Side-chain chemistry of a nanobody interface with chloroplast IF-1

The site considered here, on chloroplastic translation initiation factor IF-1, mixes nonpolar side chains with polar and charged ones across strands and loops. A binder must cover the former without stripping water from the latter and leaving them unpaired. All structures and binding effects described here are inferred by computation, not observed in experiments.

Target sequence: MKKQNLIDMEGTVTESLPNATFRACLDNGCQVLTHISGRMRRSYIRILPGDRVRVELSPYDLTKGRIIYRLRSRHTNNSQ

Starting nanobody (VHH) sequence: EVQLVESGGGLVQTGGSLRLSCTASGSISSFGIMGWYRQVPGTQYELVAGIFSDGITFYEDSVKGRFTISRDNAKNTLYLQMNSLKPEDTGMYYCAGVLIGSIRQSWGQGTQVTVSS

In silico complex, binder last:
Amino acid sequence: MKKQNLIDMEGTVTESLPNATFRACLDNGCQVLTHISGRMRRSYIRILPGDRVRVELSPYDLTKGRIIYRLRSRHTNNSQ
Amino acid sequence: EVQLVESGGGLVQTGGSLRLSCTASGSISSFGIMGWYRQVPGTQYELVAGIFSDGITFYEDSVKGRFTISRDNAKNTLYLQMNSLKPEDTGMYYCAGVLIGSIRQSWGQGTQVTVSS
């Protein structure tokens, strides 16, 4: 199995797309197409536009990444 | 469209050094991230080293301590200094970058690096 050296960056989700895919704008201004990690999918973590996320960039395509956890949700409120 | 052009490849003996250069038709300060990829024919491309606009760098484990990525905004050039070269470093090396605000990765056409035993 090839060892990977991955770059983690923080960003903000800007758009929800089909199949648990999301567009995010990293704090350096780069836009990336992301999907949630398998761990987050198995934990049923919901990602929404405005959420702060940590993104692991692909070593094969720097415009692609994987959301590895949610840092802060902008859509959380006390109505529930 | 921003074009990237690599240079500095060649034939070198094991233990030797090469410095790859990549120039852009536009300003390299417009890239949020730049990097060097390599490919041995019949294999997948892999990112060898990357540099963000804030100067943070990233290296594949097999090149750490031997390769150094750097950027000179005044010369509009991205560099890869490759030291202590090994035959397994042989491949086609590509400059790549992602412009701030873009979802597209720009690629150069590549420069061949061949390391003889």

Numbering runs sequentially along each chain, not by an antibody scheme, and CDR1 to CDR3 are the binder's variable loops. The starting design has no reliably modelled placement on the target.

1. The first trial combines p.Gly101Lys and p.Arg104Gln in CDR3, where neither original residue has assignable contacts. Predicted affinity is essentially unchanged, and the starting design is retained. Moving the positive charge along the loop leaves the placement unresolved.

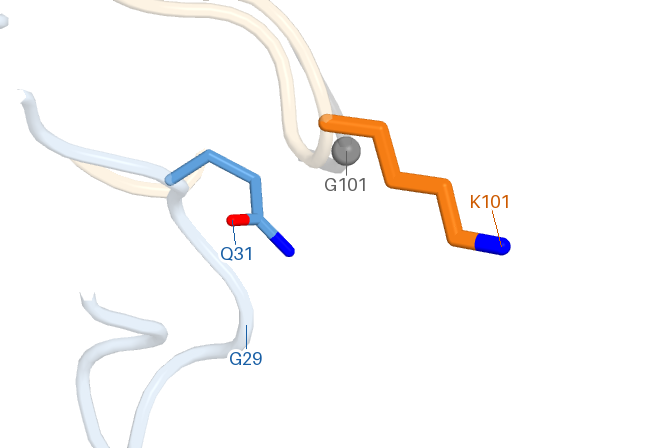
Binder p.Gly101Lys with target Gly29 and Gln31; close-ups show the old side chain in gray, the new in orange and target residues in blue. Throughout, dashed lines are the polar contacts of just the one model drawn; some don't hold up in repeat predictions, and the text doesn't count them.

2. In CDR2, p.Phe58Tyr adds a hydroxyl to a ring with no established partner. The modelled interaction stays about as strong, and the mutation is dropped. There is still no dependable geometry to interpret.

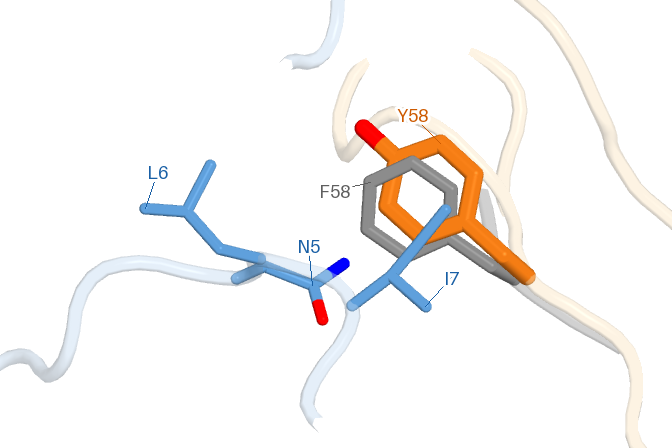
Binder p.Phe58Tyr with target Asn5, Leu6 and Ile7.

3. Next, p.Tyr59Gly removes a ring from CDR2 and p.Ile103Tyr adds one to CDR3, both at positions without defined contacts. Predicted affinity increases greatly, and both are carried forward. Tyr103 lies against target Arg23, Gln31 and Val32, with a hydrogen bond to Gln31 and a backbone hydrogen bond to Thr63; Gly59 makes no lasting contact. Tyrosine plausibly suits this partly polar patch, although removing the other ring may also matter.

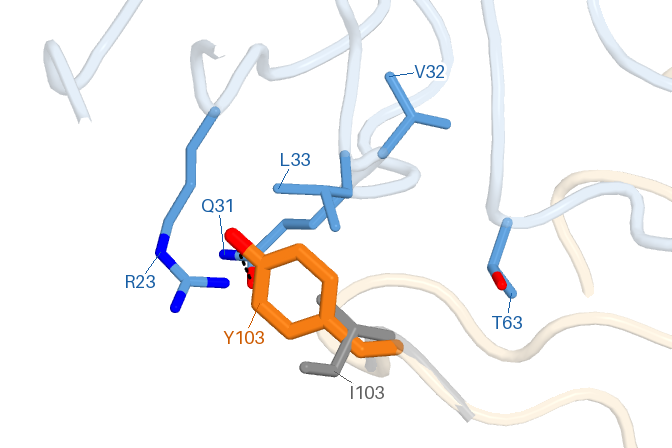
Binder p.Ile103Tyr with target Arg23, Gln31, Val32 and Thr63.

4. The CDR1 mutation p.Ile33Leu moves the branch of a side chain that contacts target Cys30 and Leu62. It is predicted to impair binding severely and is rejected. The binder no longer has a reliable placement, so contacts cannot explain the loss.

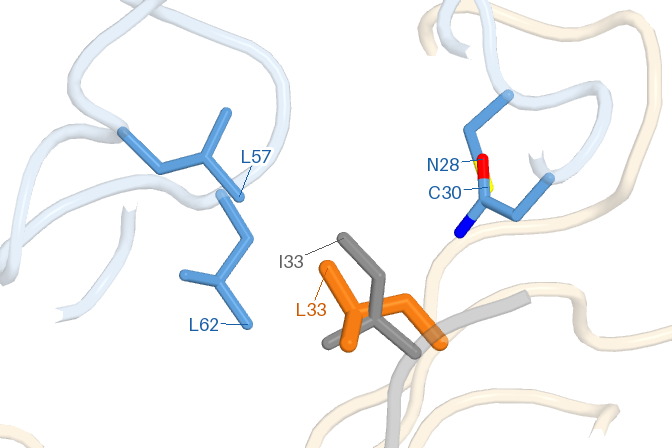
Binder p.Ile33Leu with target Asn28, Cys30, Leu57 and Leu62.

5. In CDR2, p.Phe52Val accompanies p.Phe58Trp. Phe52 touches target Ile7, Met9 and Leu57, and Phe58 only Ile7. The modelled interaction gets stronger, making this the best design so far. Val52 keeps only Met9, while Trp58 spans target Asn5, Leu6 and Ile7. Binder Tyr37 and Gln44 also reach target Tyr60, and binder Leu47 meets target Leu62. Redistributing bulk may let the framework settle closer.

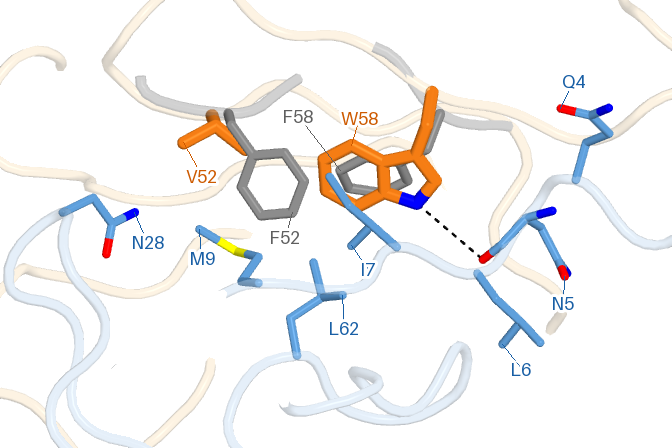
Binder p.Phe52Val and p.Phe58Trp with target Asn5, Leu6, Ile7 and Met9.

6. This trial pairs p.Gly32Asp in CDR1 with p.Ser102Gly in CDR3. Gly32 makes a backbone hydrogen bond to target Asn28, and Ser102 grazes target Gln31. Predicted affinity decreases sharply, and neither is kept. Asp32 contacts Asn28 and Cys30 without that bond, while binder Ile100 and Tyr103 lose target Gly29 and Val32, respectively. A partly buried charge or a looser CDR3 could be responsible.

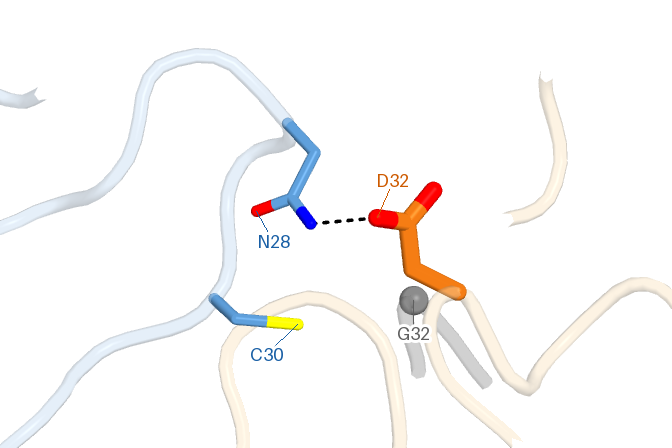
Binder p.Gly32Asp with target Asn28 and Cys30.

7. The mutation p.Ile33Leu recurs, now alongside Val52 and Trp58, with Ile33 still touching target Cys30 and Leu62. Predicted affinity increases, and leucine is adopted. It adds target Met9 and Leu57 to those contacts, while Trp58 replaces binder Leu47 against Leu62. The contrast with trial 4 suggests that the altered CDR2 leaves room for leucine, perhaps because Phe52 previously occupied the surface of Met9 and Leu57.

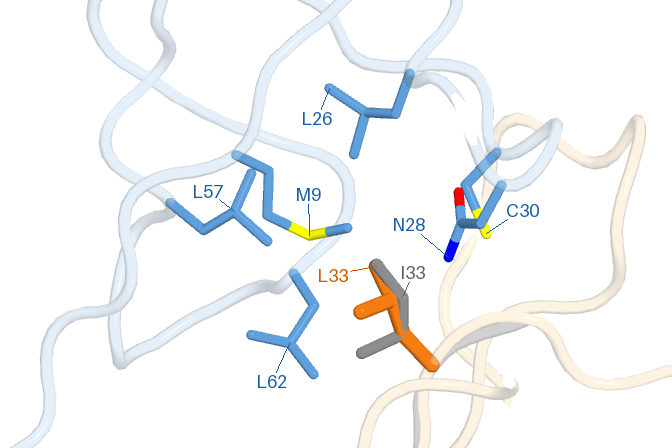
Binder p.Ile33Leu with target Met9, Cys30, Leu57 and Leu62.

8. In CDR3, p.Tyr103Phe comes with p.Arg104Gln. Tyr103 rests on target Arg23 and Gln31, whereas Arg104 only brushes target Thr63. Predicted binding scarcely changes, and the pair is set aside. Phe103 keeps both contacts and adds target Val32, while Gln104 has no persistent partner. The hydroxyl appears dispensable in this setting.

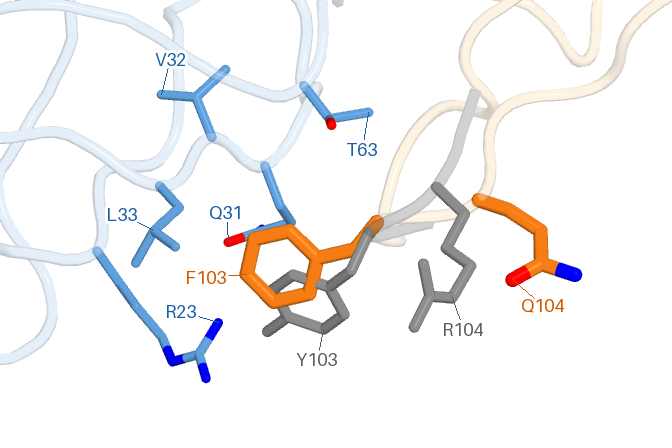
Binder p.Tyr103Phe and p.Arg104Gln with target Arg23, Gln31, Val32 and Thr63.

9. The mutations p.Leu33Gln and p.Trp58Ile alter CDR1 and CDR2. Leu33 touches target Met9, Cys30, Leu57 and Leu62; Trp58 covers target Asn5 to Ile7 and Leu62, and hydrogen-bonds to the Asn5 backbone. The modelled interaction gets much weaker, so both are discarded. Gln33 bonds to the Leu62 backbone but loses Met9 and Leu57, and Ile58 reaches only target Ile7 and Pro59. Hydrogen bonds are both gained and lost elsewhere, and the new ones apparently cannot replace the nonpolar coverage.

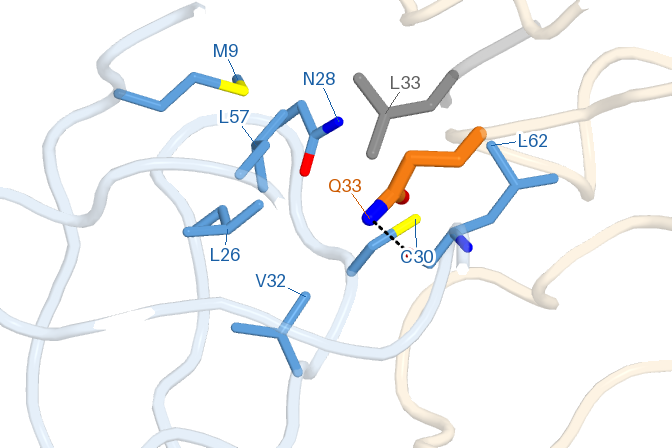
Binder p.Leu33Gln with target Met9, Cys30, Leu57 and Leu62.

10. With p.Gly32Met and p.Ser102Ile, larger nonpolar residues replace the glycine bonded to target Asn28 and the serine skirting target Gln31. A large decrease in predicted affinity follows, and the pair is dropped. Met32 preserves the bond and lies against Asn28 and Cys30, while Ile102 lightly touches Gln31 and Thr63. These contacts do not explain the loss, though crowding is possible.

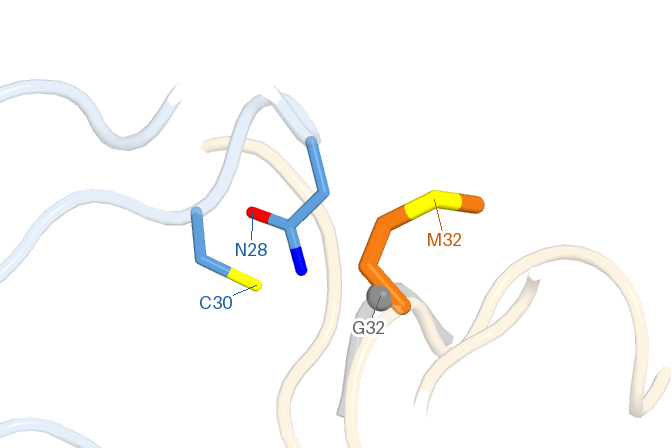
Binder p.Gly32Met with target Asn28 and Cys30.

11. Together, p.Leu33Ile and p.Trp58Phe restore the starting residues at positions facing the target's Met9 cluster and its Asn5 to Ile7 segment. They are predicted to impair binding and are not retained. Ile33 touches only target Met9 and Cys30; Phe58 keeps Ile7 and Leu62 but loses Asn5 and Leu6. Reduced reach and the missing hydrogen bond to Asn5 are likely contributors.

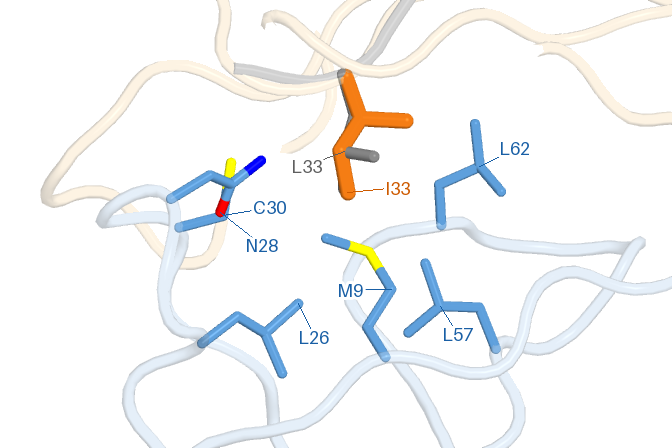
Binder p.Leu33Ile with target Met9, Cys30, Leu57 and Leu62.

12. The CDR3 mutations p.Ser102Ala and p.Arg104Gln replace residues in marginal contact with target Gln31 and Thr63, respectively. The pair is predicted to improve binding and enters the best design so far. Ala102 and Gln104 touch the same partners just as lightly, so the contacts offer no explanation. A shift in the loop's preferred shape or its charge may contribute.

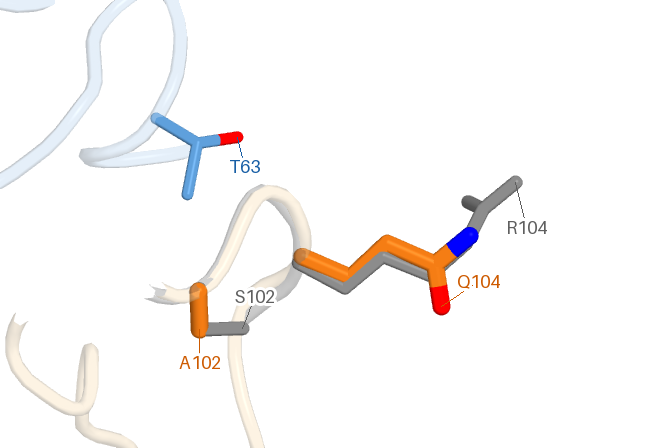
Binder p.Ser102Ala and p.Arg104Gln with target Thr63.

13. In CDR1, p.Leu33Asp puts a carboxylate where leucine meets target Met9, Cys30, Leu57 and Leu62. Predicted affinity decreases steeply, and leucine stays. Asp33 hydrogen-bonds to target Asn28 but keeps only Cys30 of those four partners. Binder Gly32 loses its own bond to Asn28, and Trp58 loses Leu62. Removing water from a charge in this nonpolar cluster probably costs more than one hydrogen bond returns.

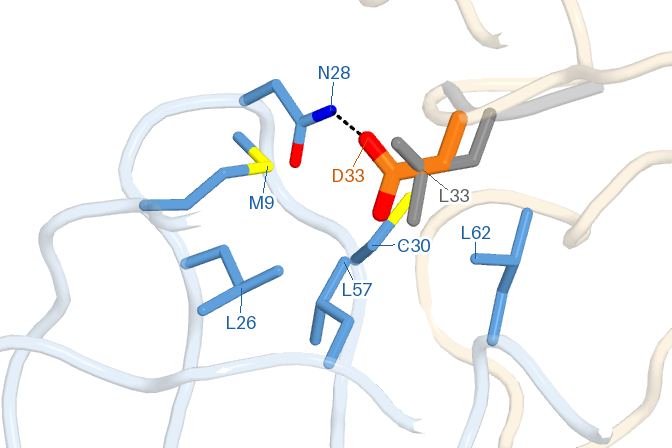
Binder p.Leu33Asp with target Met9, Asn28, Cys30, Leu57 and Leu62.

14. Here p.Gly59Asp joins p.Tyr103Phe. Gly59 in CDR2 grazes target Gln4 and Asn5, and Tyr103 contacts target Arg23 and Gln31. The modelled interaction gets far weaker, and both are rejected. Phe103 holds the same partners and Asp59 brushes Gln4, but binder Leu33 loses target Met9, and Trp58 trades Asn5 and Leu62 for Gln4. Since phenylalanine is tolerated in trial 8, aspartate is the likelier cause, although it is not tested alone.

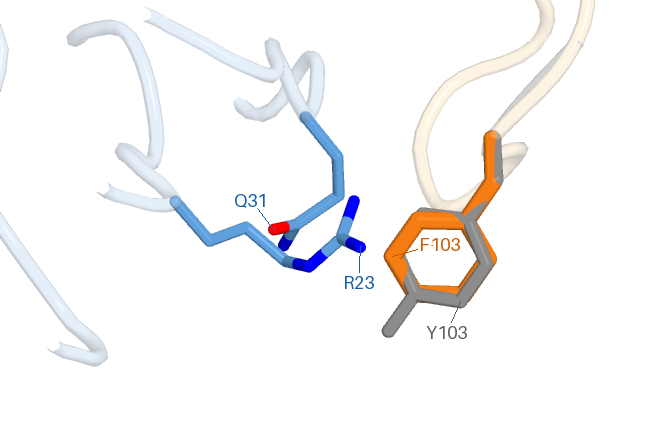
Binder p.Tyr103Phe with target Arg23 and Gln31.

15. The mutations p.Ser53Ala and p.Val98Tyr fall in CDR2 and CDR3. Ser53 just reaches target Asn28, while Val98 sits against target Cys30, Leu62 and Thr63. They are predicted to impair binding greatly, and neither is carried forward. No dependable placement remains. Tyrosine may be too large for valine's space, but the two effects cannot be separated.

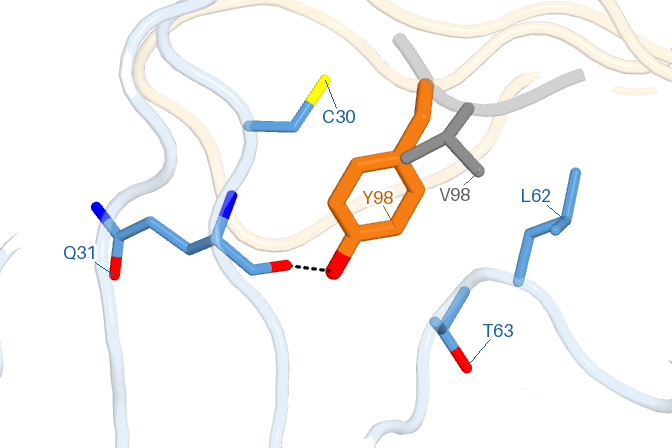
Binder p.Val98Tyr with target Cys30, Gln31, Leu62 and Thr63.

16. In CDR2, p.Trp58Tyr and p.Gly59Ile replace the ring covering target Asn5 to Ile7 and Leu62, and the glycine beside target Gln4 and Asn5. Predicted affinity decreases, leaving the best design so far in place. Tyr58 retains only Leu6 and Ile7, Ile59 finds no steady partner, and binder Leu33 loses target Met9. New hydrogen bonds from binder Tyr37, Ser53 and Gln105 seem insufficient to compensate.

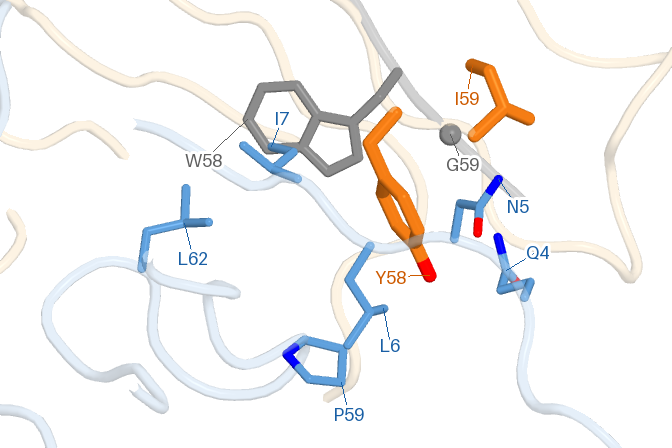
Binder p.Trp58Tyr and p.Gly59Ile with target Gln4, Asn5, Leu6, Ile7 and Leu62.

The best design overall comes from trial 12 and carries p.Ile33Leu, p.Phe52Val, p.Phe58Trp, p.Tyr59Gly, p.Ser102Ala, p.Ile103Tyr and p.Arg104Gln. Its interface is modelled with confidence, and its predicted binding is far stronger than that of the starting design.

Final sequence: EVQLVESGGGLVQTGGSLRLSCTASGSISSFGLMGWYRQVPGTQYELVAGIVSDGITWGEDSVKGRFTISRDNAKNTLYLQMNSLKPEDTGMYYCAGVLIGAYQQSWGQGTQVTVSS

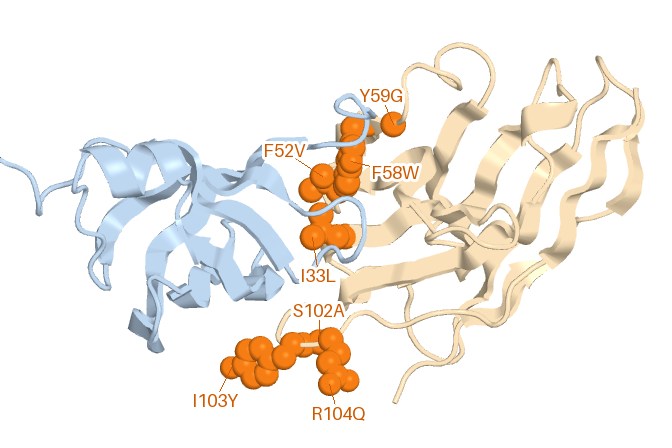
The final complex, with the target in pale blue, the binder in pale orange and side chains that differ from the start as orange spheres.

The predictions favor a closely fitted aliphatic center flanked by aromatic rings. Binder Leu33 covers target Met9, Cys30, Leu57 and Leu62, supported by valines at binder positions 52 and 98, and it is favored only once Val52 and Trp58 are present. Position 58 prefers tryptophan, which spans target Asn5 to Ile7 and hydrogen-bonds to the backbone. Position 103 suits a ring against target Arg23 and Gln31. Around these, binder Gly32 bonds to target Asn28, framework Tyr37 and Gln44 meet target Tyr60, and binder Glu60 forms a salt bridge with target Lys2.

The predictions also favor glycine at binder positions 32 and 59, and Ala102 together with Gln104, while disfavoring bulk at 98, although all this evidence comes from paired mutations. Above all, they argue against placing a charge at position 33, or exchanging the central nonpolar contacts for additional hydrogen bonds.